Mutating a nanobody against arsenate reductase

The target is arsenate reductase: MENKKTIYFLCTGNSCRSQMAEAWGKQYLGDKWNVYSAGIEAHGVNPNAIKAMNEVNIDITNQTSDIIDANILNRADLVVTLCSHADAVCPSTPPHVNRVHWGFDDPAGKEWPEFQRVRDEIGERIKRFSETGE

The starting binder, a nanobody numbered sequentially along its chain, is: QVQLQESGGGSVQPGGSLTLSCAASGYEFEIIAMGWFRQAPGKENEGVAAIHFIIKMITYADSVKGRFTISRDNAKDTVYLRMNSLKPEDTAIYYCASLARRRGSHEYTMYWGQGTQVTVSS

Predicted structure:
């Protein structure tokens, strides 16, 4: 049996950036990583995040918006905060859990090109991680 | 906007105790988490303790675990940091912080108190 590593993408509301990161993560990391996302609140998946990912042929209609699950957080190999607020208040993790911050602009409430730009930036960052480990 | 009122700072000898309090006020806001950060001279701001209202988790910096306790008054948006067994390295300005959003909005803002000095020295 294979034991995949676990990556946990965290944002404040788990509606946009972390949903896009989960989707890109499943595409680029899914062979070696179990990919989850969560927020400090759960506000439902932003319809513009769904639309933005659909433009790049990734269907996220089955993804859910969830609050942080302590079991996943404590078993993760890597916790990635995607916004400064989530990074500032990220819950404590055991010593074996690595934590990094990959900050992206909040596209919520902004014009459509901001959703597309943030989508693509997140995708490129995760692709780079899949190729380099960093 | 959310307003934060801190109290309880001061000077103590090593081994002493202090309790900080922070009361949040404002209307039409949801407070998601509250806690304290501290900044010692020449050092970066660091998180000390936080209590999360929605995910219902409490977090502490490793350097204060077992000595500091954060708690919340459920009837008010007020949090307390009880600091026991204080050490000279705990000397810093302590800032209350609150993560909040307007009701009906998903736009979050971090609000900060003005800071209260804690000094631990002989």
């Amino acid at each position: 049996m294979e034991n995949k590593k676990t990556i946990y993408f965290l944002c404040t509301g788990n509606s946009c950036r972390s949903q896009m990161a989960e989707a890109w993560g499943k595409q680029y990391l899914g062979d070696k990583w179990n990919v989850y996302s969560a927020g400090i609140e759960a506000h439902g998946v932003n319809p513009n995040a769904i639309k933005a990912m659909n433009e790049v042929n990734i269907d996220i209609t089955n993804q859910t918006s969830d609050i942080i699950d302590a079991n996943i957080l404590n078993r993760a190999d890597l916790v990635v905060t995607l916004c400064s607020h989530a990074d500032a208040v990220c819950p404590s993790t055991p010593p074996h859990v690595n934590r990094v911050h990959w900050g992206f602009d909040d596209p919520a409430g902004k014009e459509w090109p901001e959703f597309q730009r943030v989508r693509d930036e997140i995708g490129e960052r995760i692709k780079r991680f899949s190729e380099t480990g960093e | 906007q959310v307003q934060l009122q801190e109290s309880g700072g001061g000077s103590v000898q090593p081994g002493g105790s202090l309790t900080l309090s922070c009361a949040a006020s404002g209307y039409e806001f949801e407070i998601i988490a509250m806690g304290w950060f501290r900044q010692a001279p020449g050092k970066e701001n660091e998180g000390v303790a936080a209590i999360h209202f929605i995910i219902k988790m409490i977090t502490y910096a490793d350097s204060v675990k077992g000595r500091f306790t954060i708690s919340r008054d459920n009837a008010k948006d007020t949090v307390y940091l009880r600091m026991n067994s204080l050490k000279p390295e705990d000397t810093a300005i302590y800032y209350c912080a609150s993560l909040a959003r307007r009701r009906g909005s998903h736009e979050y803002t971090m609000y900060w108190g003005q800071g209260t000095q804690v000094t631990v020295s002989s």

All structures and effects on binding here are computed predictions, not measurements.

Round 1. Before we order a binder carrying Ile54Pro, Leu99Phe and Arg101Asn, do these mutations hurt predicted binding?

Result: Yes, predicted binding suffers badly. In the starting binder, Ile54 in CDR2 rests against target Glu41. In CDR3, Leu99 touches target His85, while Arg101 forms a salt bridge with Glu41 and lies against target His43. The variant has no reliable pose. Asparagine cannot supply the charge and proline constrains the backbone, but the three effects cannot be separated.

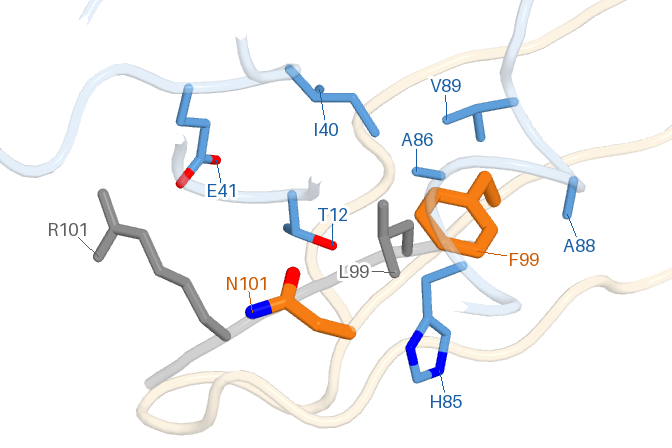
Leu99Phe and Arg101Asn near target Glu41 and His85, with old side chains gray, new ones orange and target residues blue. In every panel, a dashed line is a polar contact in that particular model; some don't hold up in repeat predictions, and the text doesn't count them.

Round 2. Compare the Leu99Trp, Tyr108Asn, Thr109Phe variant with the best design so far, still the starting one: which is predicted to bind more tightly?

Result: The starting design, by a wide margin. Its Tyr108 in CDR3 lies against target Thr12, Glu41 and His43 and hydrogen bonds to the last two, while its Thr109 only grazes target His85. The variant cannot be placed with confidence. Losing the well-connected tyrosine is a plausible cause, as is crowding from the two new rings.

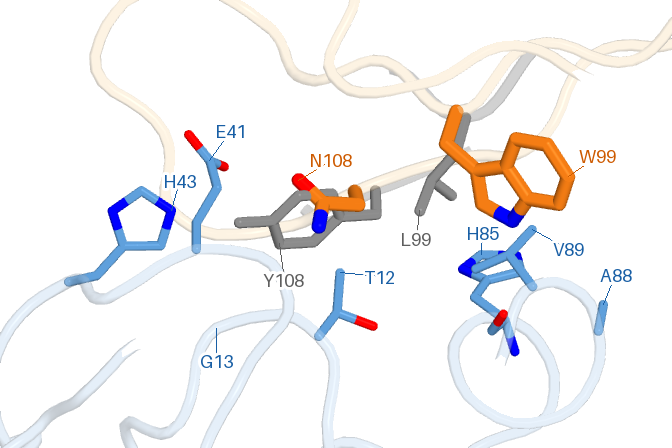
Tyr108Asn and Leu99Trp, laid onto the earlier pose, near target Thr12, Glu41, His43 and His85.

Round 3. Sort the combination of Ile54Val, Thr59Met and Tyr108Trp into one of three predicted bins: stronger binder, weaker binder, or no change.

Result: A much weaker binder is predicted. Binder Thr59 in CDR2 originally touches target Pro91 and Ser92 and hydrogen bonds to the Ser92 backbone. No dependable pose emerges after the mutations. Tryptophan at 108 is larger than tyrosine and lacks its hydroxyl, which may matter, but this round convicts no single mutation.

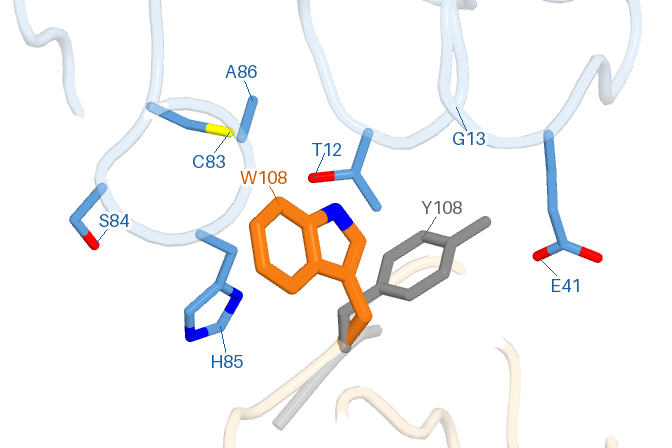
Tyr108Trp, laid onto the earlier pose, near target Thr12, Glu41 and His85.

Round 4. Is it true, as a colleague thinks, that Tyr108Asp is expected to bind more poorly than the best design so far?

Result: Yes, the prediction is weaker binding. The binder's tyrosine reached target Thr12, Glu41 and His43, whereas the aspartate variant has no trustworthy pose. Aspartate is probably too short to make those contacts, and it brings a negative charge toward the negative Glu41.

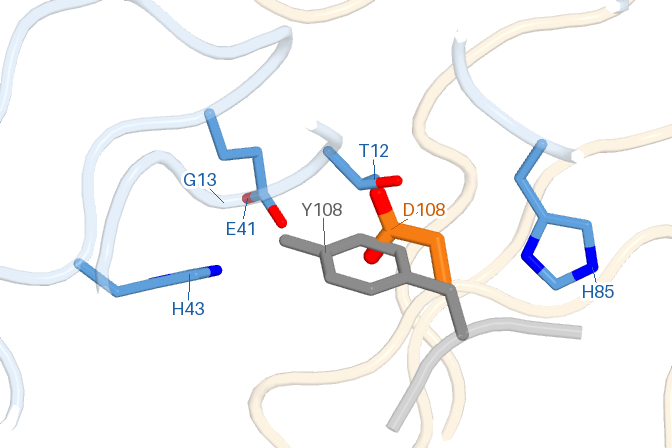
Tyr108Asp, laid onto the earlier pose, near target Thr12, Glu41 and His43.

Round 5. Are Ile32Leu, His52Phe and Thr109Leu together likely to make the binder stickier?

Result: No, it is predicted to be less sticky. In CDR1, binder residue 32 keeps its contact with target Glu41 but loses Ile40. In CDR2, Phe52 spreads across target Ile40, Val89, Cys90 and Pro91, but gives up the hydrogen bond from His52 to the Val89 backbone. Binder Leu109 still only brushes target His85. Elsewhere, binder Tyr108 gains target Gly13, and binder Met110 gains His85 and Val89. The extra packing may not repay the lost bond and the lost grip of residue 32.

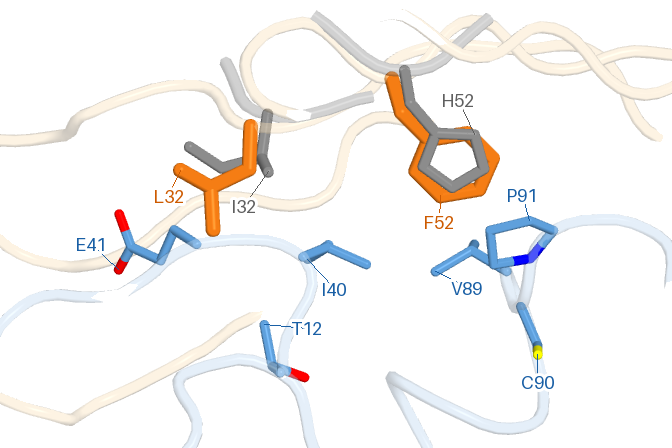
His52Phe and Ile32Leu near target Ile40, Glu41, Val89, Cys90 and Pro91.

Round 6. Does Leu99Val leave the target bound more firmly in the model than the best design so far does?

Result: No, modelled binding is far less firm. Binder Leu99 rested on target His85, and with valine the complex has no settled arrangement. Valine is also hydrophobic, but it is shorter and branches next to the backbone, so it may fall short of His85 or alter the shape of CDR3.

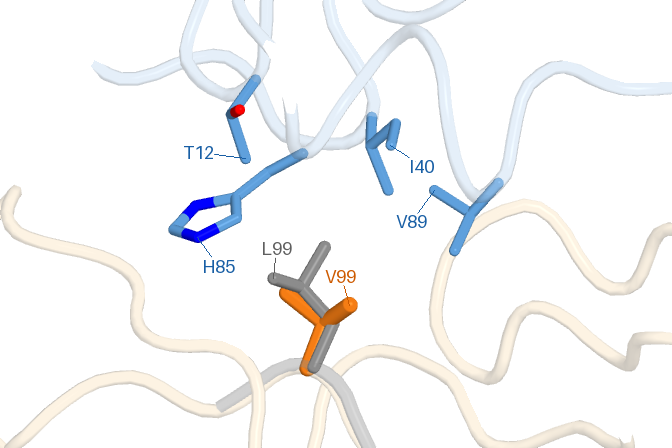
Leu99Val, laid onto the earlier pose, near target His85 and Val89.

Round 7. Before Arg101Asn, His106Phe and Tyr108Leu go on the order sheet together, should we expect them to hurt binding?

Result: Yes, the predicted loss is large. All three original CDR3 residues touch target His43, and two also make polar bonds to target Glu41. The replacements remove the charge at 101 and the hydroxyl at 108, and no credible pose remains. This patch probably needs polar partners, though the blame cannot be divided.

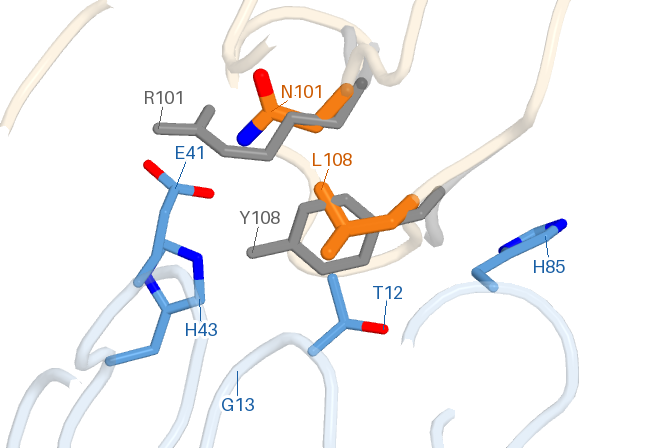
Tyr108Leu and Arg101Asn, laid onto the earlier pose, near target Glu41 and His43.

Round 8. Which is predicted to bind more tightly, the Tyr108Phe variant or the best design so far?

Result: The best design so far, and by a lot. Phenylalanine keeps the binder's ring and removes only the hydroxyl, yet the pose becomes uncertain. This suggests that tyrosine's hydrogen bonding to target Glu41 and His43 is central, and that a ring alone is not enough.

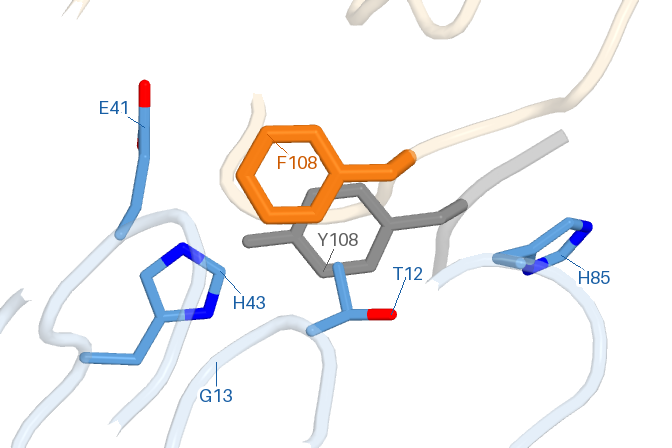
Tyr108Phe near target Thr12, Glu41 and His43.

Round 9. Where does Thr59Trp belong in the predictions: stronger binder, weaker binder, or no change?

Result: Weaker binder, with a large predicted drop. The binder's small threonine fitted against target Pro91 and Ser92, and the tryptophan variant finds no reliable placement. A wide, rigid double ring may not fit beside this target loop.

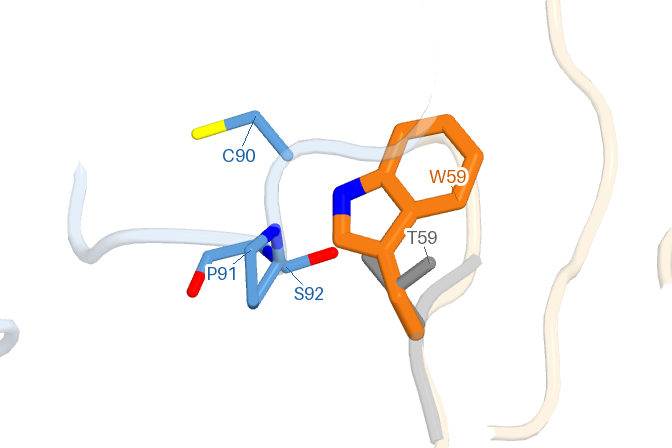
Thr59Trp, laid onto the earlier pose, near target Cys90, Pro91 and Ser92.

Round 10. A colleague expects the Glu28Gly, Ile32Val, Ala50Phe variant to bind more poorly than the best design so far. Does the prediction agree?

Result: No, it is predicted to bind far more strongly, and all three mutations are carried forward. Binder residue 28 in CDR1 has no steady target contact before or after, and Val32 keeps the contacts with target Ile40 and Glu41. In CDR2, Phe50 reaches target Val89, where alanine made no lasting contact.

Nearby, binder His52 gains target Ile40, and binder Thr59 trades its hydrogen bond to the target's Ser92 backbone for bonds to the Val89 and Cys90 backbones. Binder Arg101 stops packing against Glu41 but keeps the salt bridge. Filling a hydrophobic gap at Val89 is an appealing explanation, although no variant tests Phe50 alone.

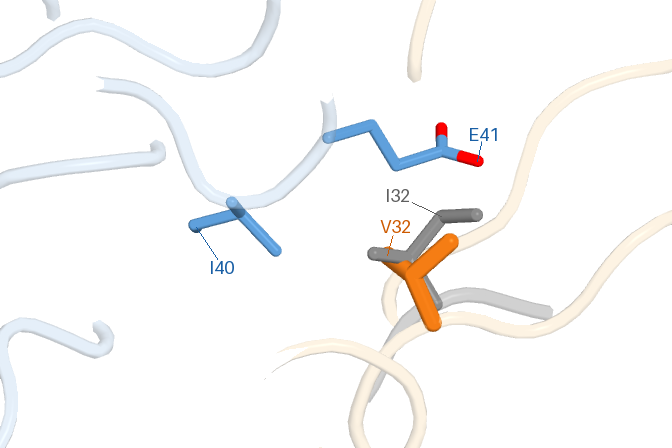
Ile32Val near target Ile40 and Glu41.

Round 11. Is Ile58Thr likely to make this updated binder stickier?

Result: Yes, it is predicted to be stickier, and the mutation is kept. Binder Ile58 in CDR2 hardly met target Pro91 and Ser92, whereas Thr58 forms a backbone-to-backbone hydrogen bond with Ser92. Since the side chain does not make that bond, threonine presumably helps indirectly, by letting the binder's backbone settle against the target loop.

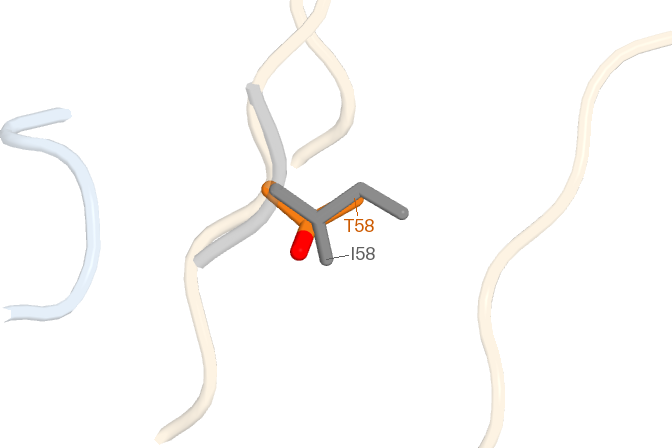
Ile58Thr, with no target residue close enough to be drawn.

Round 12. Do Glu30Leu and Thr59Met leave the target more firmly bound in the model than the best design so far does?

Result: Yes, modelled binding is firmer, and both mutations are carried forward. In CDR1, binder Glu30 had no steady contact, and Leu30 just grazes target Glu41. Binder Met59 gives up threonine's hydrogen bonds to the target's Val89 and Cys90 backbones, but packs against Pro91 as well as Cys90. Binder Tyr108 loses its packing on Glu41 while still hydrogen bonding to it.

Flexible methionine may fit where tryptophan did not, and removing a negative charge near Glu41 may also help. Thr59Met was part of the weaker variant in round 3, a reminder that a group's outcome need not apply to each member.

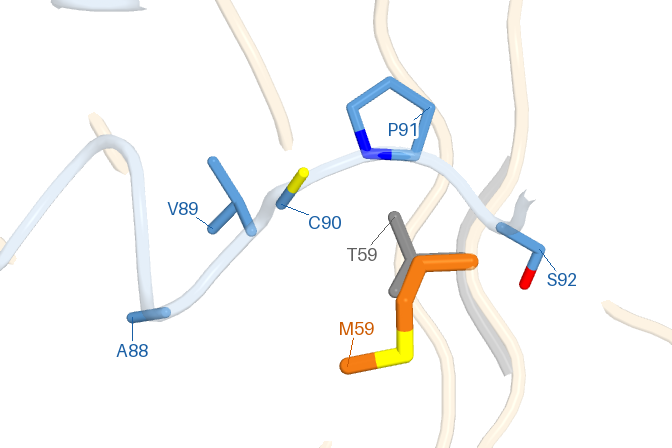
Thr59Met near target Val89, Cys90, Pro91 and Ser92.

Round 13. Before we order Ile55Leu with Leu99Asn, is the pair predicted to hurt binding?

Result: Yes, predicted binding falls sharply. Binder Ile55 in CDR2 nestles against target Ile40, Ile67 and Ile68, and binder Leu99 against target His85. The variant yields no convincing pose. Shortening residue 99 was already costly in round 6, so asparagine could explain the loss whether or not leucine suits position 55.

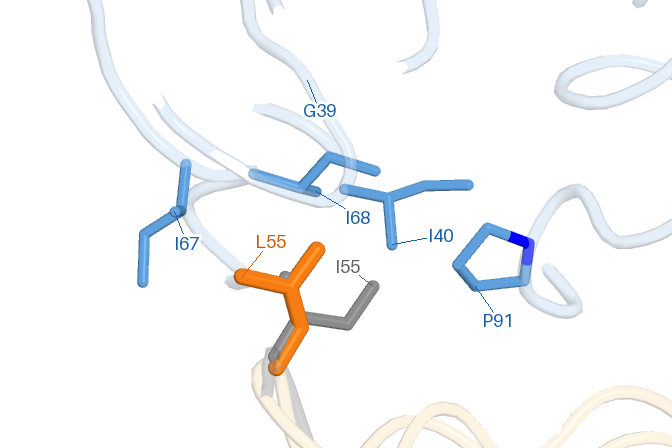
Ile55Leu, laid onto the earlier pose, near target Ile40, Ile67 and Ile68.

Round 14. Compare the Leu30Ile, Ile55Lys, Thr58Phe variant with the best design so far: which should bind more tightly?

Result: The best design so far is predicted to be much tighter. The variant has no secure pose. Lysine would bring a charge among the target's three isoleucines, while phenylalanine could disturb the backbone bond to target Ser92. Binder residue 30 had little contact to lose, but none of the three is tested alone.

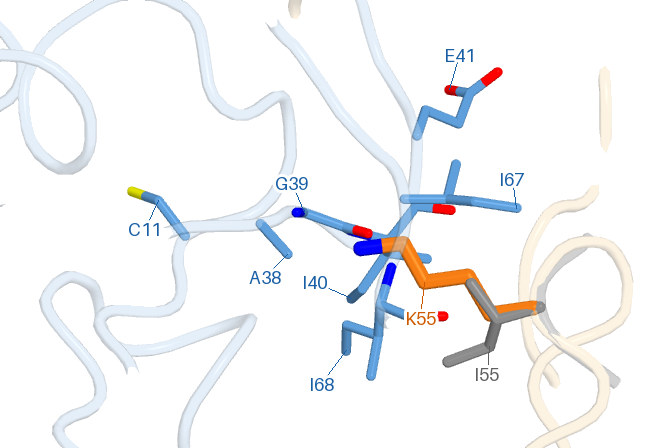
Ile55Lys, laid onto the earlier pose, near target Ile40, Ile67 and Ile68.

Round 15. Sort His52Val with Met57Trp by predicted effect: stronger binder, weaker binder, or no change.

Result: A far weaker binder is predicted. Binder Val52 still touches target Ile40 and Val89 but loses the hydrogen bond to the Val89 backbone. In CDR2, Trp57 keeps methionine's contacts with target Ile68 and Pro91 and exchanges Ala70 for Leu73.

Binder Ile54 and Tyr108 gain packing on target Glu41, while binder Ile55 loses target Ile40 and Arg101 loses target His43. The bulky ring may shift the binder. The bond from His52 also vanished in round 5, which hints at its value without proving it.

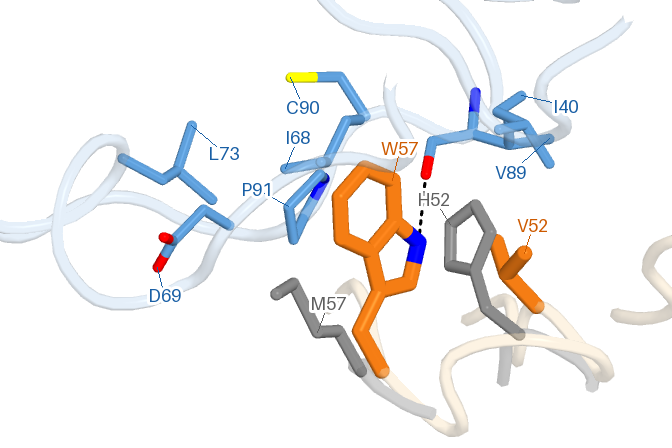
Met57Trp and His52Val near target Ile40, Ile68, Leu73, Val89 and Pro91.

Round 16. Is a colleague right to expect Leu30Met to bind more poorly than the best design so far?

Result: No, predicted binding is comparable, and Leu30 stays. Either binder side chain only skims target Glu41, so this peripheral position seems indifferent to the choice between them.

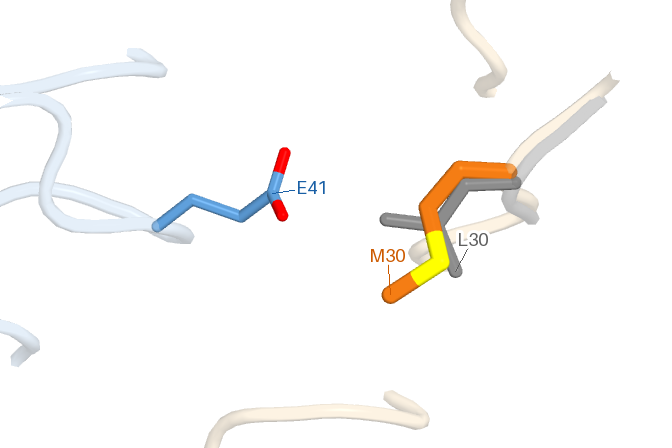
Leu30Met near target Glu41.

Round 17. Is Met57Lys likely to make the binder stickier?

Result: No, it is expected to be much less sticky. Binder Met57 lies among target Ile68, Ala70 and Pro91, and the lysine variant cannot be positioned reliably. Lysine is similarly long and flexible, so the likely problem is its charged tip in a nonpolar patch.

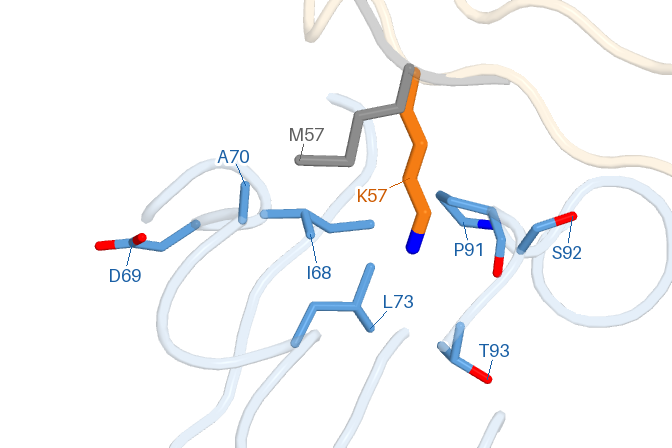
Met57Lys, laid onto the earlier pose, near target Ile68, Ala70 and Pro91.

Round 18. Does Ile55Arg leave the target bound more firmly in the model than the best design so far does?

Result: No, modelled binding is far less firm. Binder Ile55 packed against target Ile40, Ile67 and Ile68, and with arginine no clear pose survives. This single mutation supports the reading of round 14: the cluster probably has no place for a long, charged side chain.

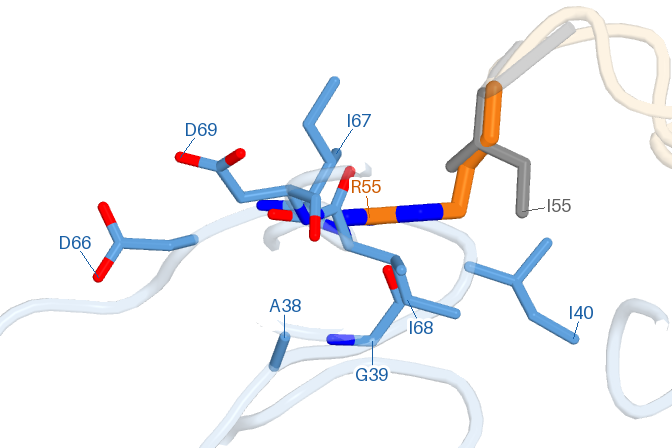
Ile55Arg, laid onto the earlier pose, near target Ile40, Ile67 and Ile68.

The best design overall comes from round 12 and carries Glu28Gly, Glu30Leu, Ile32Val, Ala50Phe, Ile58Thr and Thr59Met. It has a confidently modelled interface and is predicted to bind far better than the starting design.

Its sequence is: QVQLQESGGGSVQPGGSLTLSCAASGYGFLIVAMGWFRQAPGKENEGVAFIHFIIKMTMYADSVKGRFTISRDNAKDTVYLRMNSLKPEDTAIYYCASLARRRGSHEYTMYWGQGTQVTVSS

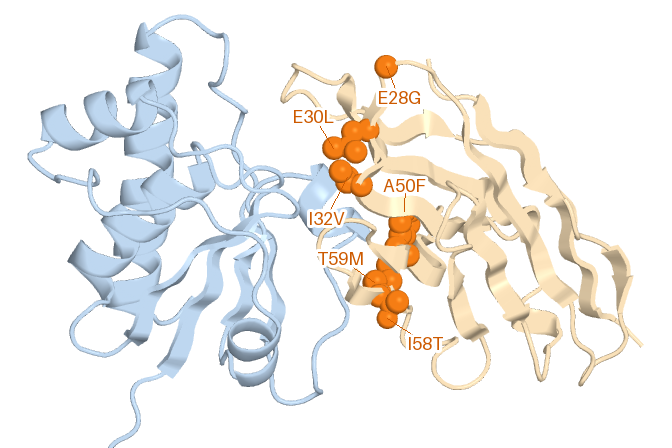
The final complex, with the target pale blue, the binder pale orange and the side chains that differ from the start as orange spheres.

What does this target want from a binder? The predictions favor polar partners for target Glu41 and His43: binder Tyr108 with its hydroxyl, alongside Arg101 for the salt bridge and His106 for a hydrogen bond to His43. On the nonpolar surface they favor binder Ile55 against target Ile40, Ile67 and Ile68, Met57 against Ile68, Ala70 and Pro91, and Val32 beside Ile40. They also favor keeping binder Leu99 on target His85.

Along the target loop from Val89 to Ser92, the favored design combines packing from binder Phe50 and Met59 with hydrogen bonds to the target backbone from binder His52, Thr58 and framework Tyr60. The predictions argue against positive charges at binder positions 55 and 57, tryptophan at 59, a shorter side chain at 99 and replacing Tyr108. Less directly, they also warn against trading the hydrogen bond of His52 for hydrophobic contact.